A tryptophan on a helix, near a phenylalanine and a tyrosine, is the landmark of this site on a transcriptional regulator from Enterococcus faecalis. The binder is a nanobody, and both chains are numbered sequentially. All structures and outcomes here are a prediction model's expectations, and real binding may differ.

Target: MSVLILPTIRTNNFIDKEHLRKIKHLWEINTLKIETQFSKGGSIVCIYHSYQKDFKSDYSMTICEEELLDKYFDKSNYWWKTYEVEQENQLGLVETWLKIWMEEEQKIIRRVYDFDYAVYHSNGQIEIRIATVK

Starting nanobody: QVQLVESGGGLVQAGGSLRLSCAASRSMASLQLVGWYRQAPGKQRELVADISNDGSALYADSVKGRFTIARDNAKNTAYLQMNSLKPEDTAVYYCNAFRMDSLPHDLWGQGTQVTVSS

This is the structural model for those sequences.
Amino acid sequence: MSVLILPTIRTNNFIDKEHLRKIKHLWEINTLKIETQFSKGGSIVCIYHSYQKDFKSDYSMTICEEELLDKYFDKSNYWWKTYEVEQENQLGLVETWLKIWMEEEQKIIRRVYDFDYAVYHSNGQIEIRIATVK
Amino acid sequence: QVQLVESGGGLVQAGGSLRLSCAASRSMASLQLVGWYRQAPGKQRELVADISNDGSALYADSVKGRFTIARDNAKNTAYLQMNSLKPEDTAVYYCNAFRMDSLPHDLWGQGTQVTVSS
Repeated sequence: MSVLILPTIRTNNFIDKEHLRKIKHLWEINTLKIETQFSKGGSIVCIYHSYQKDFKSDYSMTICEEELLDKYFDKSNYWWKTYEVEQENQLGLVETWLKIWMEEEQKIIRRVYDFDYAVYHSNGQIEIRIATVK
Repeated sequence: QVQLVESGGGLVQAGGSLRLSCAASRSMASLQLVGWYRQAPGKQRELVADISNDGSALYADSVKGRFTIARDNAKNTAYLQMNSLKPEDTAVYYCNAFRMDSLPHDLWGQGTQVTVSS
């Protein structure tokens, strides 16, 4: 059993009044890791996992180098939908998540809620990968 | 790119007041957290106060009841009202913002000196 030993936060986007400060702290403590990874042309993943139920419920966040994702999380059981984040929009990440939630509400996708992740590329591109039921 | 410019520092007697401003060059609404850190000579930078885009404020224990943080998204400016100043408040005060949509997530101003004389 691979125990997740990386720094991890637990929060809720809707009821945890500290969620932004927890997210900021998680990124802050990973600053050197992120800088090192980007200097090699590598990517960083932000992993959303341990959902209590759905996007309205509690969940955990962990940040790591892209190549470490498979050590702790198994992607092979699901289909994956990729959403590109619009870079010129300063609310692009937020609007992308709103699109994902809308698509779920409209039954366009069926989310698994095991884990999902965002990929931060060294060139500034961001994409969100959502686990879906086949 | 968003830039942060602090103003309002200076020299003040103990017990006095100052108001710091942090002007954002672009939409402040895209900045999820805005606040101030301070650094005295020989000490580590420490959080003074921050405020989220929904208005939730957090204060360091050493400034609670004396300092008030606010943000005005229409003016793209955040404010730190500092009352009942003490010599131990002497430091360089840095505006900081956190944004989720691009790296680097943290943005820093260049700092403004606050000196409180006894």

At the start, binder Leu103 in CDR3 lies against that aromatic group: target Trp27, Phe38 and Tyr120. Binder Leu33 and Phe98 cover the helical stretch of target Leu20, Arg21, Ile23 and Lys24, where binder Asp50 forms a salt bridge with Arg21. Binder Ser30 and Asp101 meet the target loop around Gln90 and Leu91. Each variant is built on, and compared with, the best design so far, called the incumbent.

S30Y/D50Y/L103D is predicted to diminish binding greatly. The nanobody can no longer be placed with confidence, so only the old contacts offer clues. Removing the acid paired with target Arg21 and putting a charge against the aromatic group are both plausible costs.

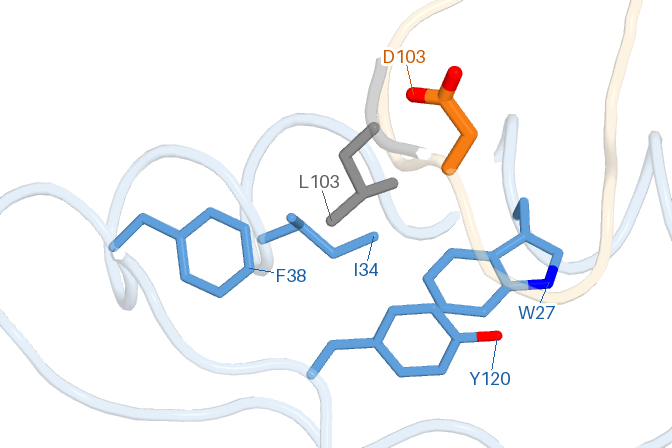
L103D laid onto the earlier pose near target Trp27, Phe38 and Tyr120, with the old side chain gray, the new one orange and target residues blue. Dashes in these pictures mark polar contacts in a single prediction; some don't hold up in repeat predictions, and the text doesn't count them.

R26K/L103P is predicted to be neutral, and the starting design stays. Binder Lys26 rests on target Gln90, which the arginine only grazed. Pro103 keeps target Phe38 but gives up Trp27 and Tyr120, and binder Asp101 stops packing against target Leu93. The gain may offset the losses.

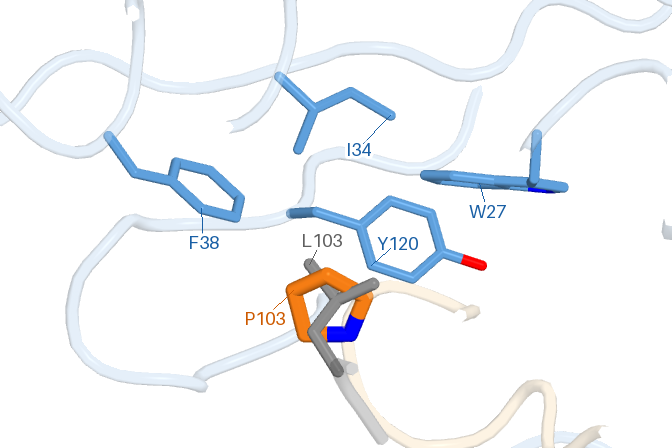
L103P beside target Trp27, Ile34, Phe38 and Tyr120.

Q32F/D101Y/D106Y ranks far lower. No reliable pose emerges once these three polar side chains become aromatic. Binder Asp101 had hydrogen-bonded to the backbone of target Leu93, and a tyrosine may be too long for that spot, though the other edits could share the blame.

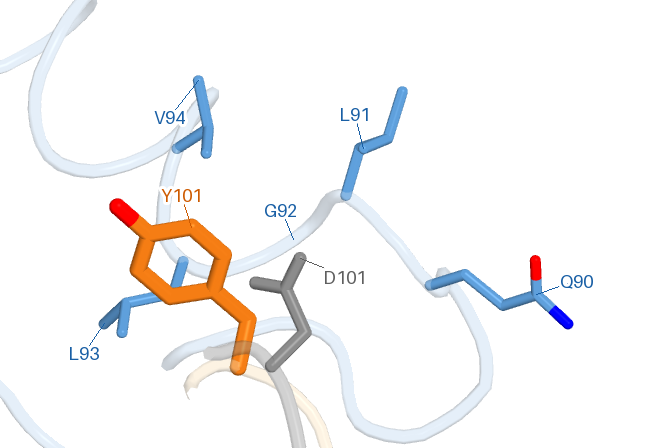
D101Y with the target segment from Gln90 to Val94.

L33W/F98D/D101L is expected to hurt badly, and its binding mode is uncertain. Binder Phe98 had covered target Ile23 and Lys24, a largely hydrocarbon surface that aspartate probably suits poorly. The variant also enlarges binder Leu33 and removes the hydrogen-bonding side chain at 101.

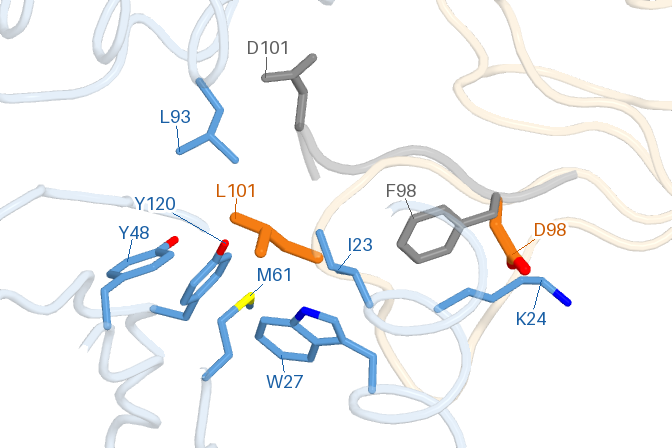
D101L and F98D laid onto the earlier pose, with target residues including Ile23, Lys24, Trp27 and Leu93.

For L33W/H105F, affinity is expected to fall sharply, again without a trustworthy pose. Binder Leu33 had fitted against target Leu20, Arg21 and Lys24, where an indole may lack room. The change to binder His105, which lay on target Trp27, cannot be excluded as a cause.

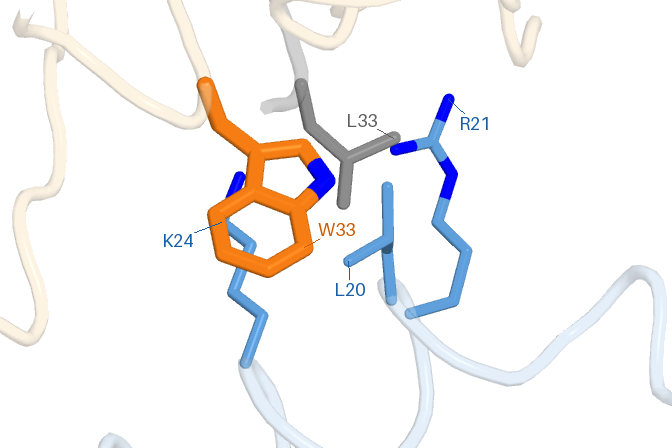
L33W among target Leu20, Arg21 and Lys24.

A29S/F98W/M100L is predicted to boost binding and becomes the incumbent. Binder Trp98 covers target Ile23 and Lys24 as phenylalanine did, perhaps more fully with its larger ring. Leu100 adds light touches on target Ile23 and Val94, and Ser29 now brushes target Leu91. Better nonpolar coverage is a reasonable reading, but no single edit can take the credit.

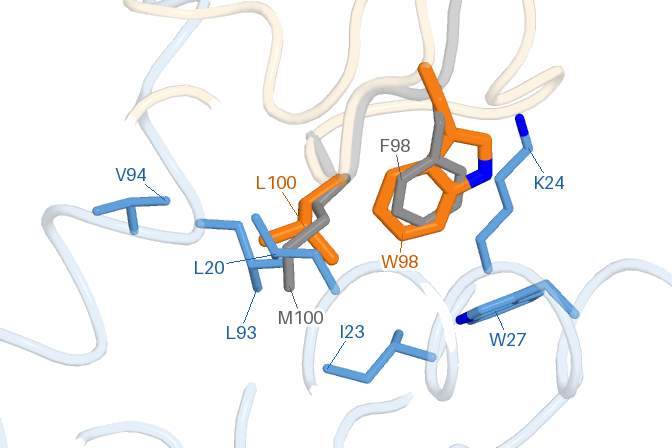
F98W and M100L near target Leu20, Ile23, Lys24 and Val94.

D101N/P104S ranks higher, and both edits are carried forward. Binder Asn101 only skims the target around Gln90, without the backbone hydrogen bonds that aspartate made. Ser104, where proline had no steady contact, lies on target Trp27 and hydrogen-bonds to target Thr31. Elsewhere, binder Ser56 gains a bond to the backbone of target Lys17, and binder Trp98 reaches target Leu20. These gains apparently outweigh the losses, which include binder Tyr37's bond to target Lys24 and binder His105's contact with Trp27.

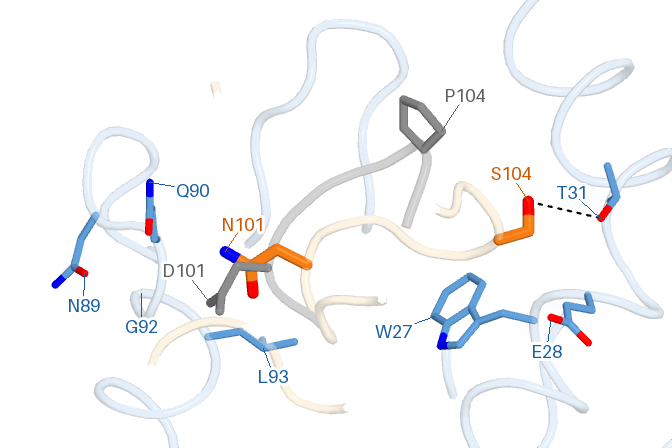
D101N and P104S with target Trp27, Thr31, Gln90 and Leu93.

S30L/N101L/L103I is predicted to be strongly deleterious. Binder Leu30 cannot make serine's hydrogen bond to target Gln90, although Leu101 now leans on that residue. Ile103 retains only Phe38 of the target's aromatic group, and binder Ser104 loses its bond to target Thr31. Stripping polar groups from beside the target loop may be part of the cost.

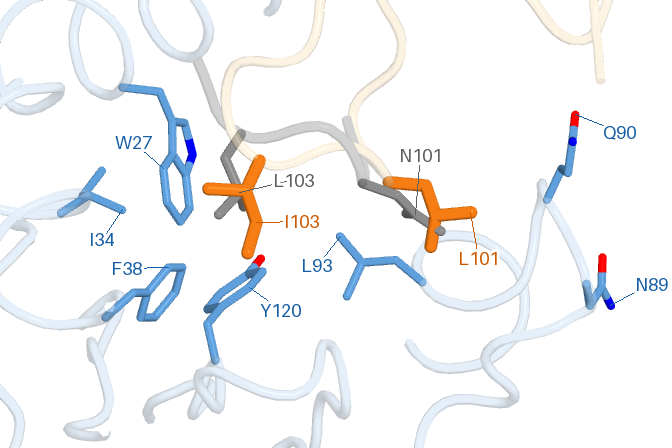
L103I and N101L with target Trp27, Phe38, Gln90 and Tyr120.

D50E/N96Q/L103F is expected to reduce affinity substantially. Binder Glu50 bridges both target Arg21 and Lys24, and binder Tyr37 regains its bond to Lys24, but Gln96 loses the one asparagine made there. Phe103 contacts only target Phe38, while binder Ser104 comes off target Trp27 and binder Trp98 off target Leu20. An extra salt bridge seems not to repay this much lost packing.

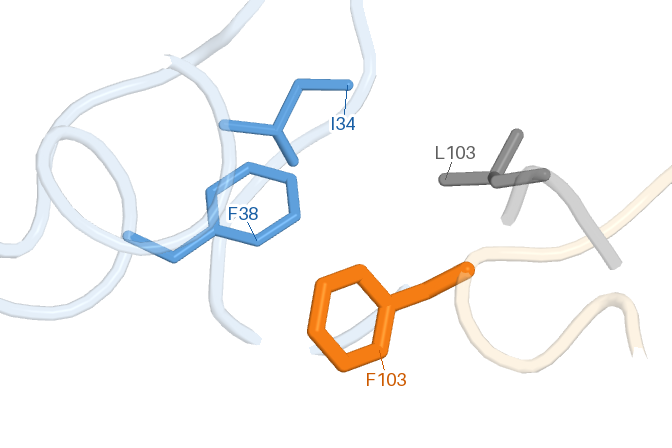
L103F near target Ile34 and Phe38, with the old binder laid onto the new pose.

A57L/N101F ranks far below the incumbent. Binder position 57 only grazes target Arg21 with either side chain. Phe101 settles on target Leu93, and binder Ser104's bond to target Thr31 disappears. As with tyrosine and leucine at 101, a bulky, mostly nonpolar group may be a poor partner for the target's exposed backbone.

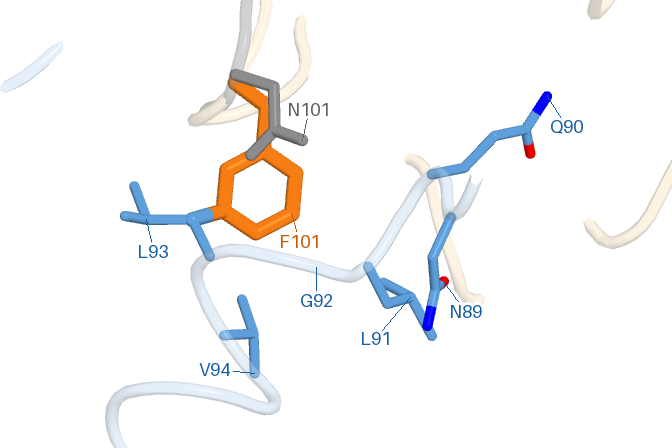
N101F beside the target segment from Asn89 to Val94.

S29G/S30N/S56G is expected to hurt. Binder Asn30 stays against target Gln90 and Leu91 but loses the hydrogen bond to Gln90, which binder Arg99 now bonds to instead. Gly56 keeps only its backbone bond to target Arg21, dropping serine's other bonds to target Lys17 and Arg21. The missing hydroxyls are a likely cause, and two glycines may also loosen the loops.

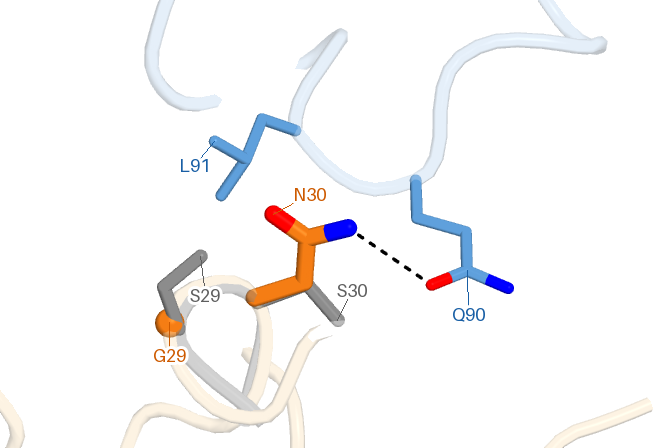
S30N and S29G next to target Gln90 and Leu91.

With S30H/R99N/D106Y, binding is predicted to diminish greatly. Binder His30 lacks serine's bond to target Gln90, and position 99 remains peripheral. Tyr106 replaces a like-charge encounter with target Glu28 by a hydrogen bond, but sacrifices aspartate's salt bridge to target Lys24. Binder Ser104 also lets go of target Thr31. Together, the lost polar contacts may outweigh the relief.

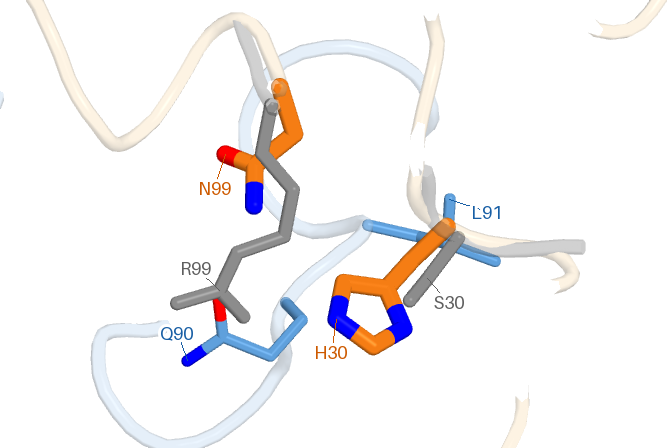
S30H and R99N next to target Gln90 and Leu91.

S56D/N101D ranks about level with the incumbent and is not kept. Binder Asp56 rests on target Lys17 and retains the backbone bond to target Arg21, while Asp101 lies against target Leu93. An acid near two basic residues might compensate for serine's lost hydrogen bonds, although no salt bridge appears.

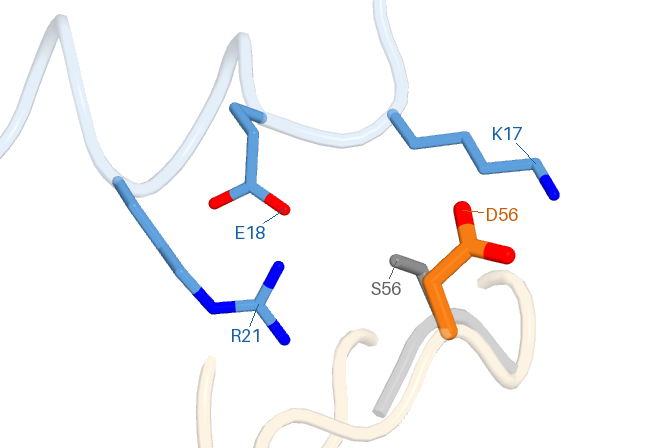
S56D with target Lys17, Glu18 and Arg21.

L58A/L103P is expected to enhance affinity and gives the new incumbent. Binder Ala58 still contacts target Arg21. Pro103 now sits on target Trp27 and Tyr120, whereas in the neutral R26K/L103P it held only Phe38. Binder Asn101 gains bonds to the backbone of target Asn89 and Leu93, and binder Tyr37 recovers target Lys24. Proline may shape this version of CDR3 favorably, though Ala58 could contribute. Binder Ser104's bond to target Thr31 is lost here too, so it appears dispensable.

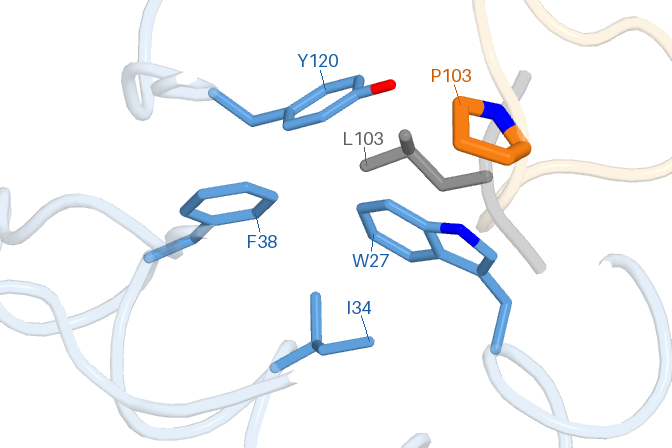
L103P with target Trp27, Ile34, Phe38 and Tyr120.

S56N/S104Q is predicted to make little difference, so the incumbent stands. Binder Asn56 preserves both hydrogen bonds to target Arg21 and exchanges the bond to target Lys17 for packing. Gln104 only brushes target Trp27 and Phe38. Both positions seem to accept some polar alternatives.

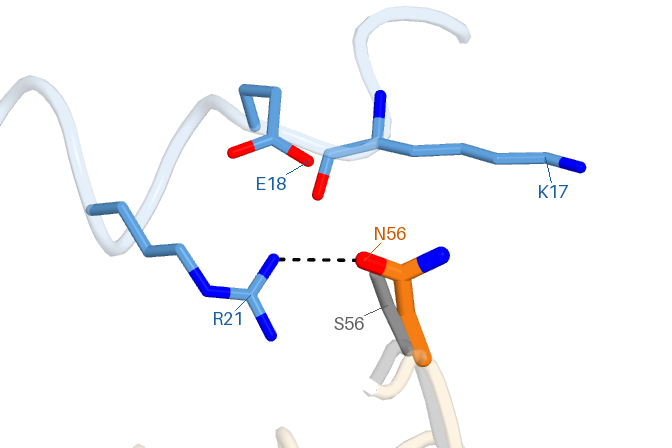
S56N with target Lys17, Glu18 and Arg21.

L33D/I51D/D106Q is predicted to be highly deleterious, and the complex cannot be modelled with confidence. The edits remove binder Leu33's nonpolar cover of the target helix and Asp106's charge beside target Lys24. Binder Ile51 scarcely met the target, but this position usually faces a nanobody's core, so an acid could disturb the fold.

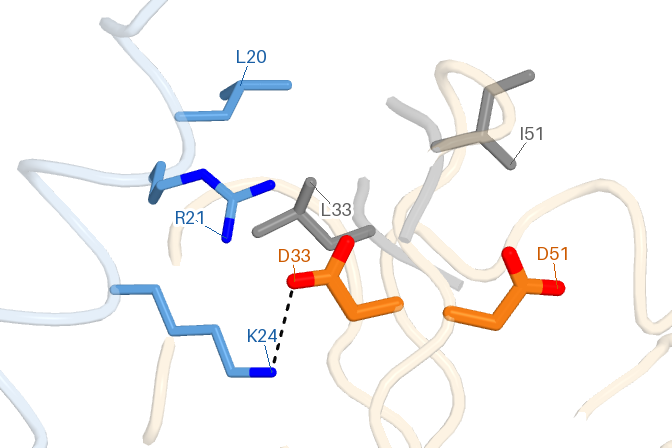
L33D and I51D near target Leu20, Arg21 and Lys24.

Q32I/S56W/P103Y ranks much lower. Binder Tyr103 reaches target Trp27, Ile34, Phe38 and Tyr120, and Ile32 touches target Leu20 as glutamine did. However, binder Trp98 and Leu100 both leave Leu20, and Trp56 keeps only the backbone bond to target Arg21 among serine's hydrogen bonds. The larger side chains may gain local contact by displacing the center of the interface.

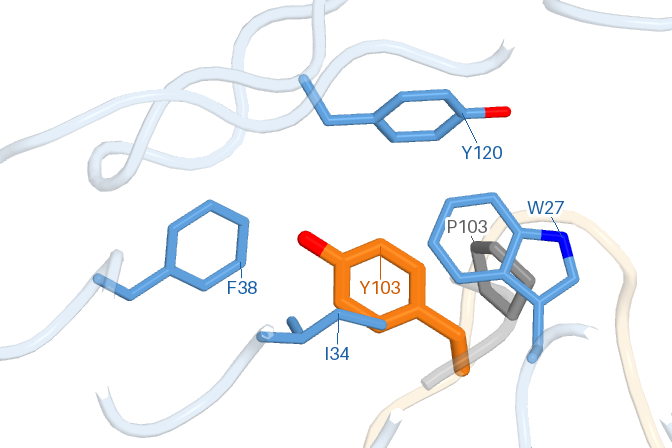
P103Y against target Trp27, Ile34, Phe38 and Tyr120.

The best design overall carries A29S/L58A/F98W/M100L/D101N/L103P/P104S. It ranks far higher than the start, and its interface is predicted with confidence.

Final nanobody: QVQLVESGGGLVQAGGSLRLSCAASRSMSSLQLVGWYRQAPGKQRELVADISNDGSAAYADSVKGRFTIARDNAKNTAYLQMNSLKPEDTAVYYCNAWRLNSPSHDLWGQGTQVTVSS

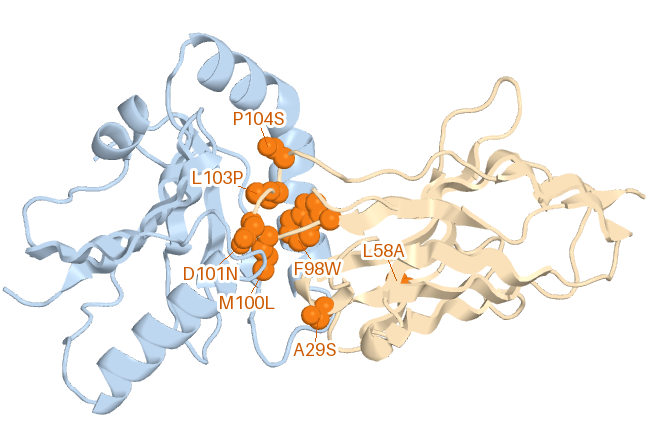
The whole final complex, with the target pale blue, the binder pale orange and side chains that differ from the start as orange spheres.

The predictions favor a nonpolar center ringed by polar contacts. Binder Leu33, Trp98 and Leu100 cover the target helix from Leu20 to Lys24. Target Arg21 takes an acid at binder position 50 and a small hydrogen-bonding side chain at 56, while target Lys24 pairs with binder Tyr37, Asn96 and Asp106. The target loop around Gln90 is best served by short polar residues: serine at binder position 30, and asparagine or aspartate at 101. Against target Trp27 and Tyr120, the favored design places a compact Pro103, with Ser104 also on Trp27.

The predictions disfavor tryptophan or aspartate at binder position 33, larger residues at 30, leucine or aromatics at 101, aromatics or an acid at 103, and loss of the acid at 106. Each of these appears only alongside other edits, so they are patterns to steer by and not isolated effects.